# Minibinder variants against a putative GAF sensor protein from Actinoplanes

Target, the putative GAF sensor protein: MNTITTTELFSRLGQPARIQQIARYDVFDSTLQAQLDALSARTADLLGTPVSMVSVVLDSSQFIIGQHGVPGWMAEVQGTPAEWALCSHTVLAGEPYCIADGTVDPVHADNPLFAMAPIRSYAGVPLTDDSGHVLGAHCVIDVVPRTFTDADIATLTTGATEAMRLLTEHRTRPHPAG

Starting minibinder: GEEERKAEVFILSGLAFLVYKERRRLIRIAGLDGDEEVVKKDDETLYSKIAKVAKSNGRDEANADYLFNYFLSLA

Predicted structure:
């Protein structure tokens, strides 16, 4: 299993049609972010994890547009480089992506995030809109190793469906020139 | 120590600047970069984040002003 390089990550995440589709959503709207924070808290509670997020993944960064339980610096900054983001891999997979223990996972063991946050396990599901583009992910993170079950993934998928409904309510048409 | 807090403020401000650059790119792609209020709000958001990071690490407003101007000069 090979680590994705920065060039490969940018190339696969940076497809113009995907980025253009993301730009149609008002992902920085404060009402949306409050709704996605509440959603993330509900998912974390249902799965018994300390952390849940809703992210939008660009080619060089992820935006954290909803969250519960992330470290203070992450809550304040609201983003990371895309190459640190576990959600980048969920986006590239286009299907549920799970890491039972990131610190020994062959793909993720050297990720700087494990030195900056008490992260051990992850489960993410893609946020796919009606165009078929994957915009980001809805995920949970635990501070202990954990194998997420099919029931866990089903719960996370229900949350992802609600996140996409909220995002779609905030999909704006392109502004007129001028 | 002091050097560790300085490095942390710099790193976190750099991450805030990364997010700012990518948000500005989305604003441009959405056709909103000619809206002076959208652009002004985006700049104020970056400053607010840098100021909060600096304050959380025991640094003053002059340090936040310095970092804001430093990162904007790279843009």

All structures and binding outcomes here were predicted by computation, and none was measured.

1. K49H replaced a lysine on the binder's second helix that hydrogen-bonded to the target's Gln78 and Val77 backbone. The mutation was predicted to weaken binding, so the starting design remained the incumbent. His49 bonded to the backbone of target Glu76 instead, and binder Lys52 lost its salt bridge to that glutamate. Histidine probably lacked the reach to reproduce lysine's bonds.

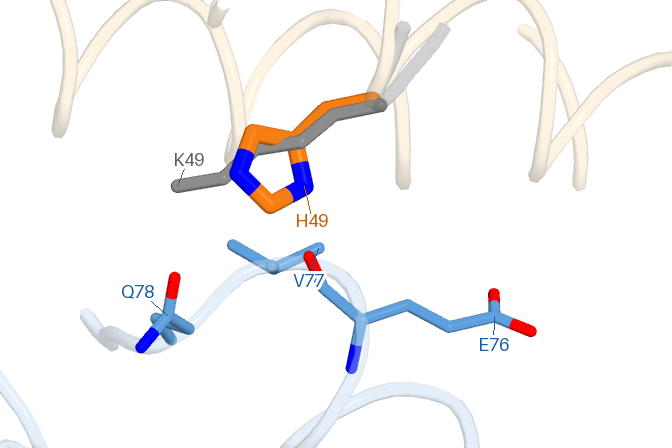
K49H is shown with the old side chain in gray, the new one in orange, and target Glu76, Val77 and Gln78 in blue. Each close-up shows one of several predicted models, with close polar atoms joined by dashes; some don't hold up in repeat predictions, and the text doesn't count them.

2. K49L put leucine in place of the same lysine, the hydrogen-bonding partner of target Val77 and Gln78. The modelled interface deteriorated. Leu49 rested against target Glu76 and Val77, but its side chain could donate no hydrogen bond, and nonpolar contact apparently did not compensate.

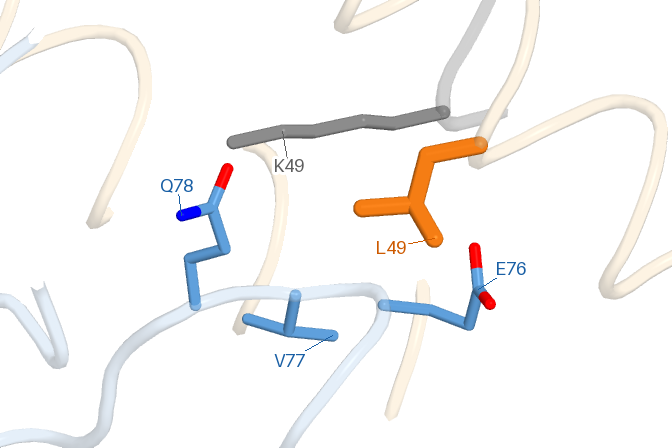
K49L appears beside target Glu76, Val77 and Gln78.

3. R25E reversed the charge of a residue on the binder's first helix that formed a salt bridge with Asp59, in a target loop. This was expected to hurt badly. Glu25 found no lasting partner, and the likely cost was both the missing bridge and repulsion between two carboxylates.

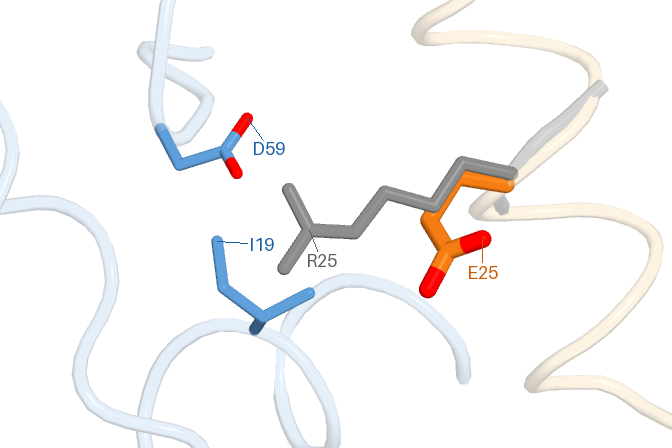
R25E is drawn with target Ile19 and Asp59.

4. V19L lengthened a first-helix side chain that lay against the target's strand residues Phe63 and Gly79. It was predicted to strengthen binding, and this variant became the incumbent. Leu19 kept both contacts and reached target Val77, suggesting that it filled space valine had left open. Among other shifts, binder Ser56 gained a hydrogen bond to target Glu76 as binder Lys52 lost its salt bridge there.

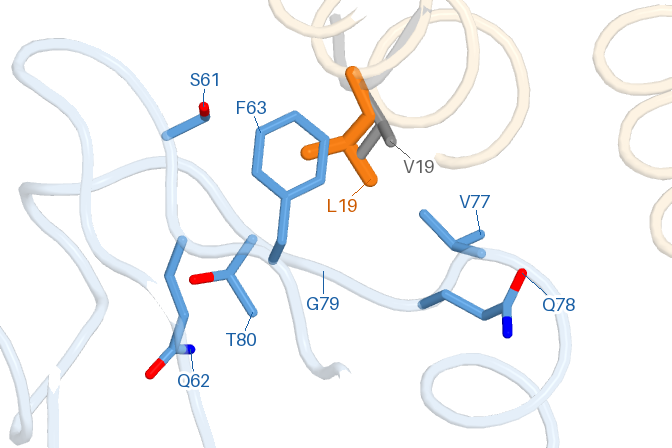
V19L is shown among target residues including Phe63, Val77 and Gly79.

5. A16Y+L26H+K49F altered the binder's first two helices. Ala16 had only grazed target Val77, Leu26 had nestled among target Ile22, Ala23, Phe28 and Leu58, and Lys49 had touched target Val77 and bonded to its backbone. The combination was predicted to destabilize the complex severely. The binder could not be placed reliably, leaving no new contacts to interpret. Crowding or lost interactions were plausible causes, but no single mutation could be blamed.

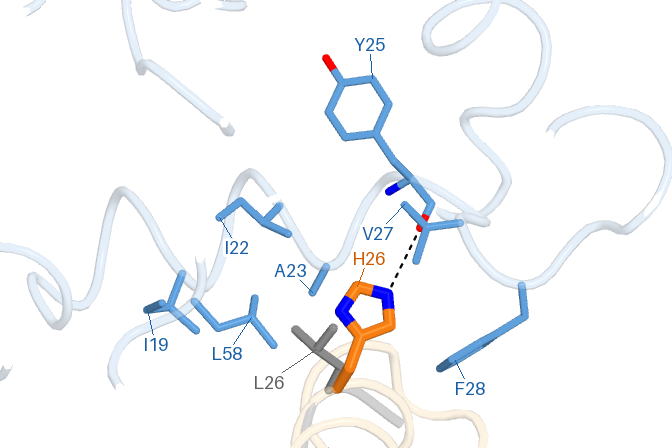
L26H is shown with target residues including Ile22, Ala23, Phe28 and Leu58.

6. E22Y replaced a first-helix glutamate that touched target Leu58, Ser61 and Phe63, hydrogen-bonded to that serine, and sat near the like charge of target Asp59. Predicted binding diminished sharply. No dependable bound arrangement emerged. The aromatic ring may have been too bulky for this spot, outweighing any relief from charge repulsion.

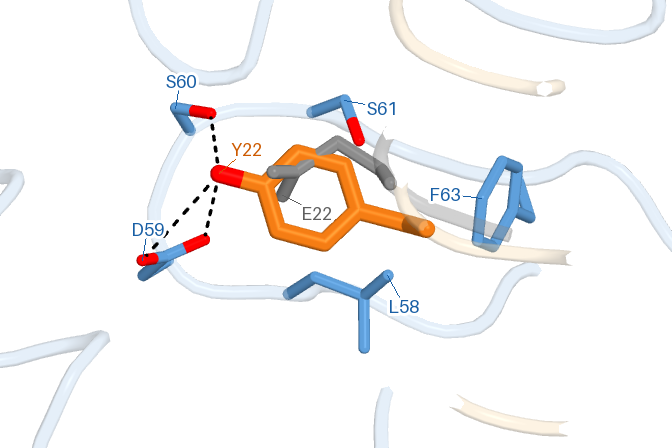
E22Y appears with target Leu58, Asp59, Ser60, Ser61 and Phe63.

7. L19M exchanged the binder leucine that contacted target Phe63, Val77 and Gly79 for an unbranched side chain. The modelled interface deteriorated greatly. Met19 traded target Val77 for Ser61, and binder Lys49 and Ser56 lost their hydrogen bonds to target Val77 and Glu76. The site seemed to need leucine's branched shape as well as its hydrophobicity.

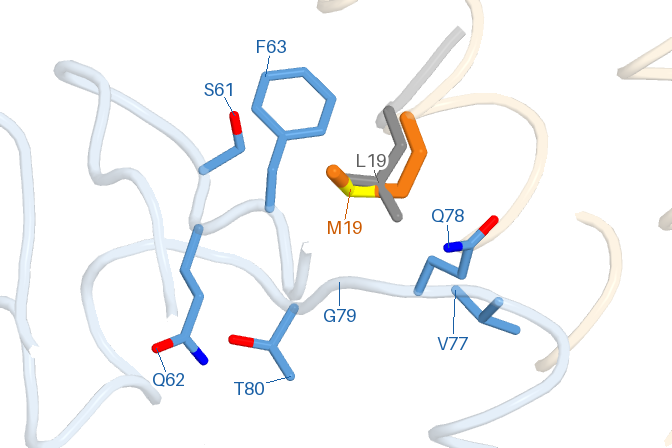
L19M is drawn among target residues including Ser61, Phe63, Val77 and Gly79.

8. L15I moved the branch point of a first-helix side chain that leaned on target Pro81 and Trp84. The mutation was predicted to boost binding and joined V19L in the incumbent. Ile15 retained those partners and added target Val77 and Thr80, while binder Leu18 picked up target Ser60. Since leucine and isoleucine are isomers, the gain probably came from a closer match in shape.

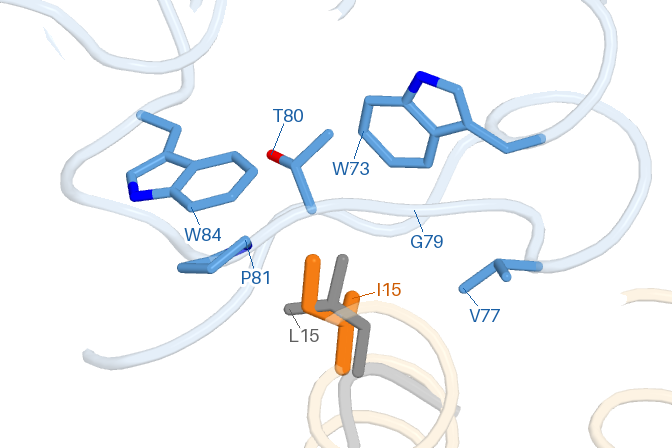
L15I is shown with target residues including Val77, Thr80, Pro81 and Trp84.

9. L26A shortened the first-helix leucine seated among target Ile22, Ala23, Phe28 and Leu58. A large loss of binding was predicted. The binder's placement became uncertain, consistent with Leu26 acting as a hydrophobic anchor that a methyl group could not replace.

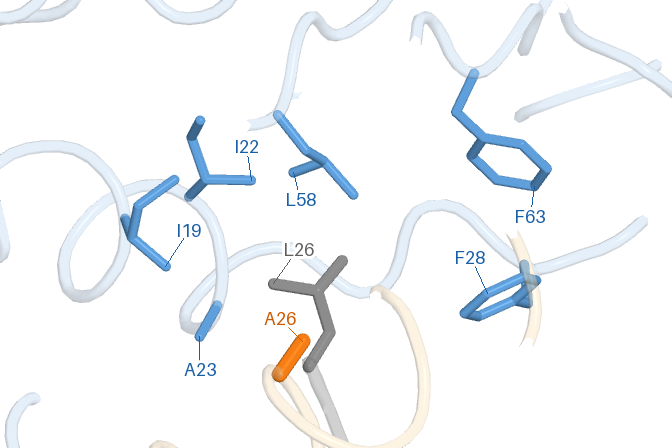
L26A appears with target residues including Ile22, Ala23, Phe28 and Leu58.

10. R25N substituted a neutral amide for the binder arginine paired with target Asp59. It was expected to hurt, and Arg25 stayed. Asn25 made no persistent contact with the target. The penalty was milder than with glutamate in round 3, as would follow if asparagine removed an attraction without adding a repulsion.

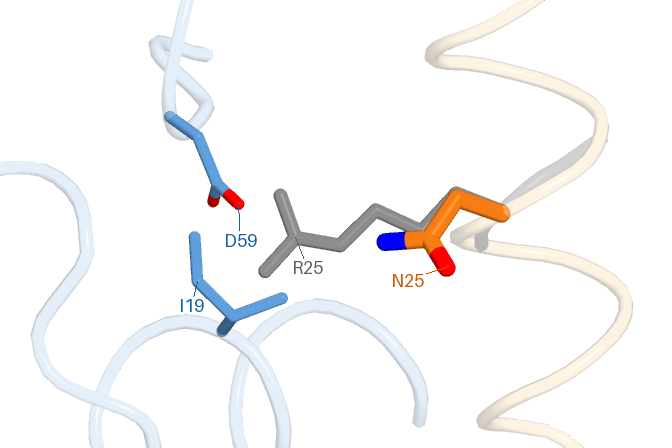
R25N is drawn with target Ile19 and Asp59.

11. R23I+R25L+S56Q changed three polar binder residues. On the first helix, Arg23 had lain against target Phe28 and Phe63 and Arg25 had paired with target Asp59; on the second, Ser56 had bonded to target Glu76. Together the mutations were predicted to diminish binding. Ile23 kept both aromatic partners, Leu25 had no stable contact, and Gln56 only brushed target Trp73 and Glu76. The lost salt bridge was a reasonable suspect given rounds 3 and 10, though the effects were not separated.

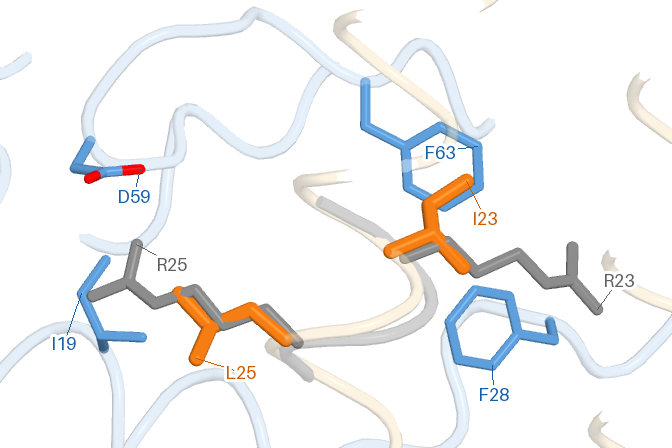
R23I+R25L is shown with target Ile19, Phe28, Asp59 and Phe63.

12. L26F introduced an aromatic ring where the binder's leucine met target Ile22, Ala23, Phe28 and Leu58. The complex was predicted to be strongly destabilized. Phe26 kept all those neighbors and added target Val27, so its contacts did not explain the result. Taken with L26A, the outcome suggested a site with a narrow tolerance for size and shape.

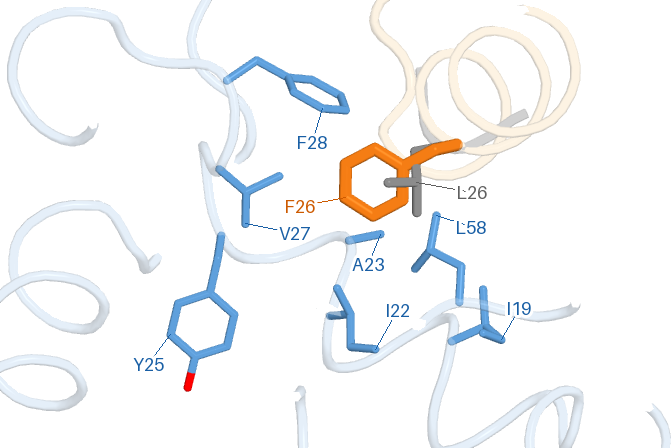
L26F appears among target residues including Ile22, Ala23, Val27, Phe28 and Leu58.

13. I15W enlarged the binder residue in contact with target Val77, Thr80, Pro81 and Trp84. This was predicted to weaken binding greatly. Trp15 reached target Trp73 and Met116 but gave up Val77, and binder Glu22 switched its hydrogen bond from target Ser61 to Ser60. The broad indole may have kept the helix from seating as it did with a compact side chain.

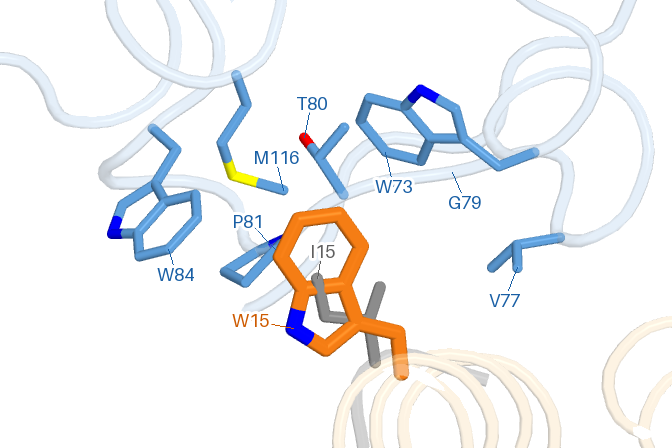
I15W is drawn with target residues including Trp73, Val77, Pro81, Trp84 and Met116.

14. A16I added bulk to a first-helix alanine that scarcely reached target Val77. The modelled interface deteriorated, and alanine was retained. Ile16 made fuller contact with that valine, but binder Lys49 stopped packing against it and binder Ser56 lost its bond to target Glu76. Although other polar contacts formed, the larger residue probably disturbed the fit of the neighboring second helix.

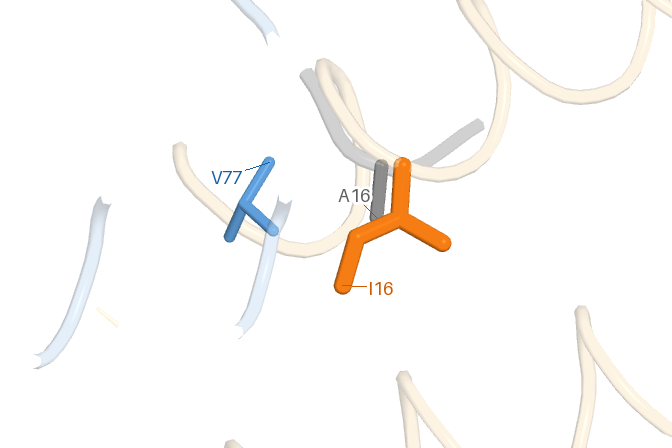
A16I is shown beside target Val77.

15. L19E placed a carboxylate where the binder's leucine touched target Phe63, Val77 and Gly79. It was expected to hurt severely. Of those partners, Glu19 held only Phe63. The likely penalty was lost packing combined with the cost of stripping water from a charge in a largely nonpolar site.

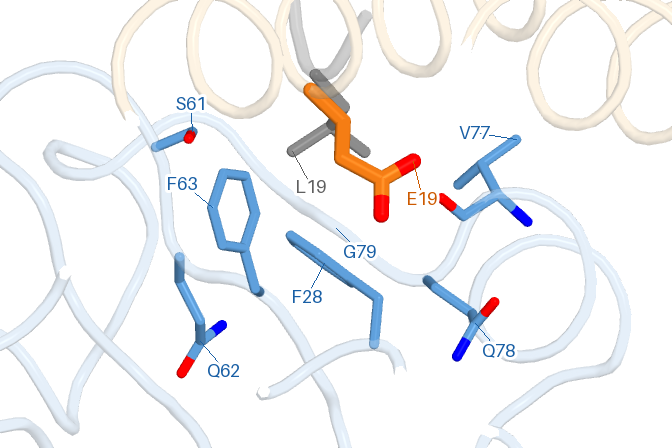
L19E appears among target residues including Phe63, Val77 and Gly79.

16. D42A removed a charge from a second-helix position that had no regular contact with the target. The mutation was predicted to stabilize the complex and was carried forward. Ala42 also stayed clear of the target, and the small shifts around binder Glu22 offered no clear explanation. Alanine favors helices more than aspartate does, so the benefit may have arisen within the binder's own fold.

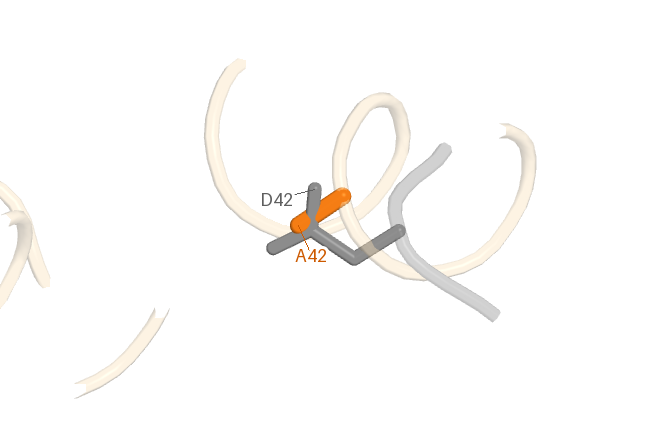
D42A is shown with no target residue near enough to be drawn.

17. E8F+I11L+L72M changed two residues on the binder's first helix and one on its third, none of which had consistently touched the target. The modelled interface improved, and all three entered the incumbent. Phe8 settled against target Trp73 and Met116, Leu11 met target Trp84, and Met72 remained unengaged. Wider coverage of this hydrophobic patch was the likeliest reason, although no mutation was tested alone.

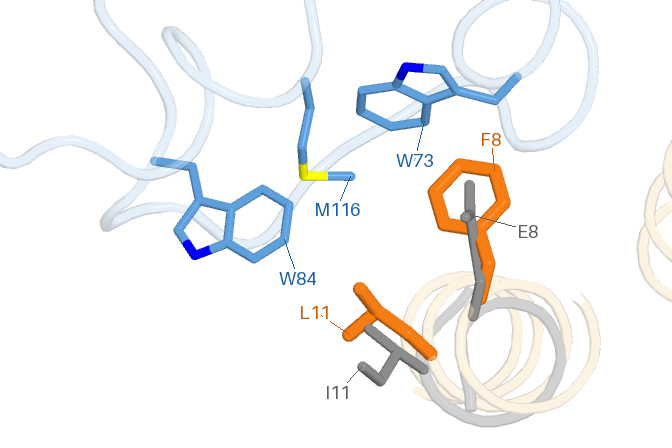
E8F+I11L is drawn with target Trp73, Trp84 and Met116.

18. L18I shifted the branching of a first-helix leucine that lay across target Ser60, Ser61 and Pro81. Predicted binding was essentially unchanged, and the incumbent kept Leu18. Ile18 only skimmed the two serines, which suggested that close packing here contributed little.

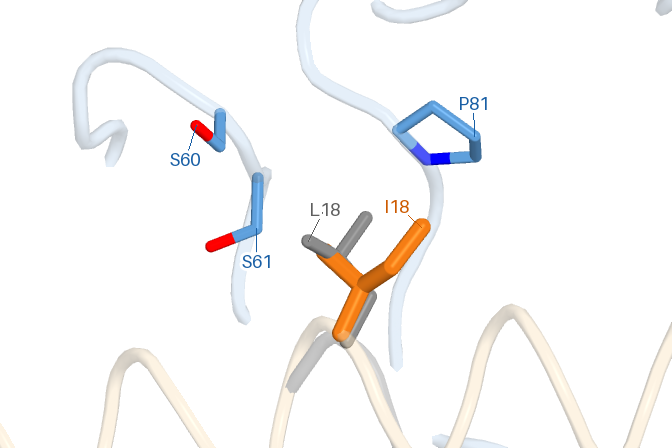
L18I appears beside target Ser60, Ser61 and Pro81.

The best design carried E8F+I11L+L15I+V19L+D42A+L72M. Its interface was modelled with confidence, and it was predicted to bind far better than the starting design.

Its sequence: GEEERKAFVFLLSGIAFLLYKERRRLIRIAGLDGDEEVVKKADETLYSKIAKVAKSNGRDEANADYLFNYFMSLA

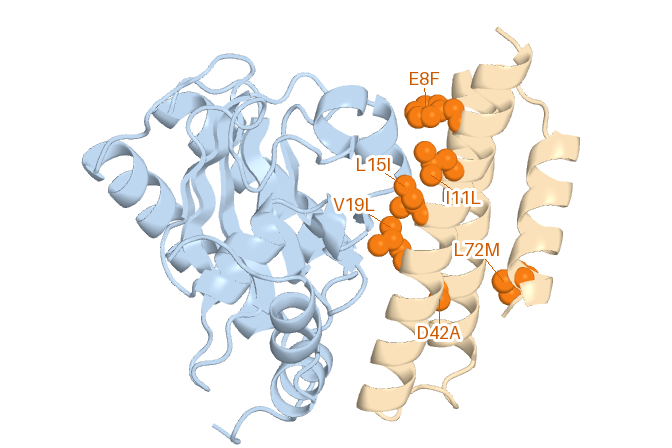
The whole final complex is shown with the target in pale blue, the binder in pale orange, and side chains that differ from the start as orange spheres.

For this target, the predictions favored a binder helix bearing branched, medium-sized hydrophobic residues. Binder Ile15 fitted against target Val77, Thr80, Pro81 and Trp84; Leu19 against target Phe63, Val77 and Gly79; and Leu26 against target Ile22, Ala23 and Leu58. Extending that face with Phe8 and Leu11 toward target Trp73, Trp84 and Met116 was favored as part of a combined change.

Around this core, the models preferred long, positively charged binder residues: Arg25 to pair with target Asp59, and Lys49 to hydrogen-bond to the target's Val77 backbone. They also preferred the binder's Glu22 to tyrosine despite the nearby like charge, a small residue at position 16, and alanine over aspartate at position 42, away from the interface. Binder position 18 accepted either leucine or isoleucine.

The predictions argued most strongly against a binder with tryptophan at 15, methionine at 19, a negative charge at 19 or 25, tyrosine at 22, or alanine or phenylalanine at 26. At positions 15 and 26, aromatic residues touched more of the target yet were predicted to bind much more weakly, so matching the shape of each site appeared to matter more than adding contacts.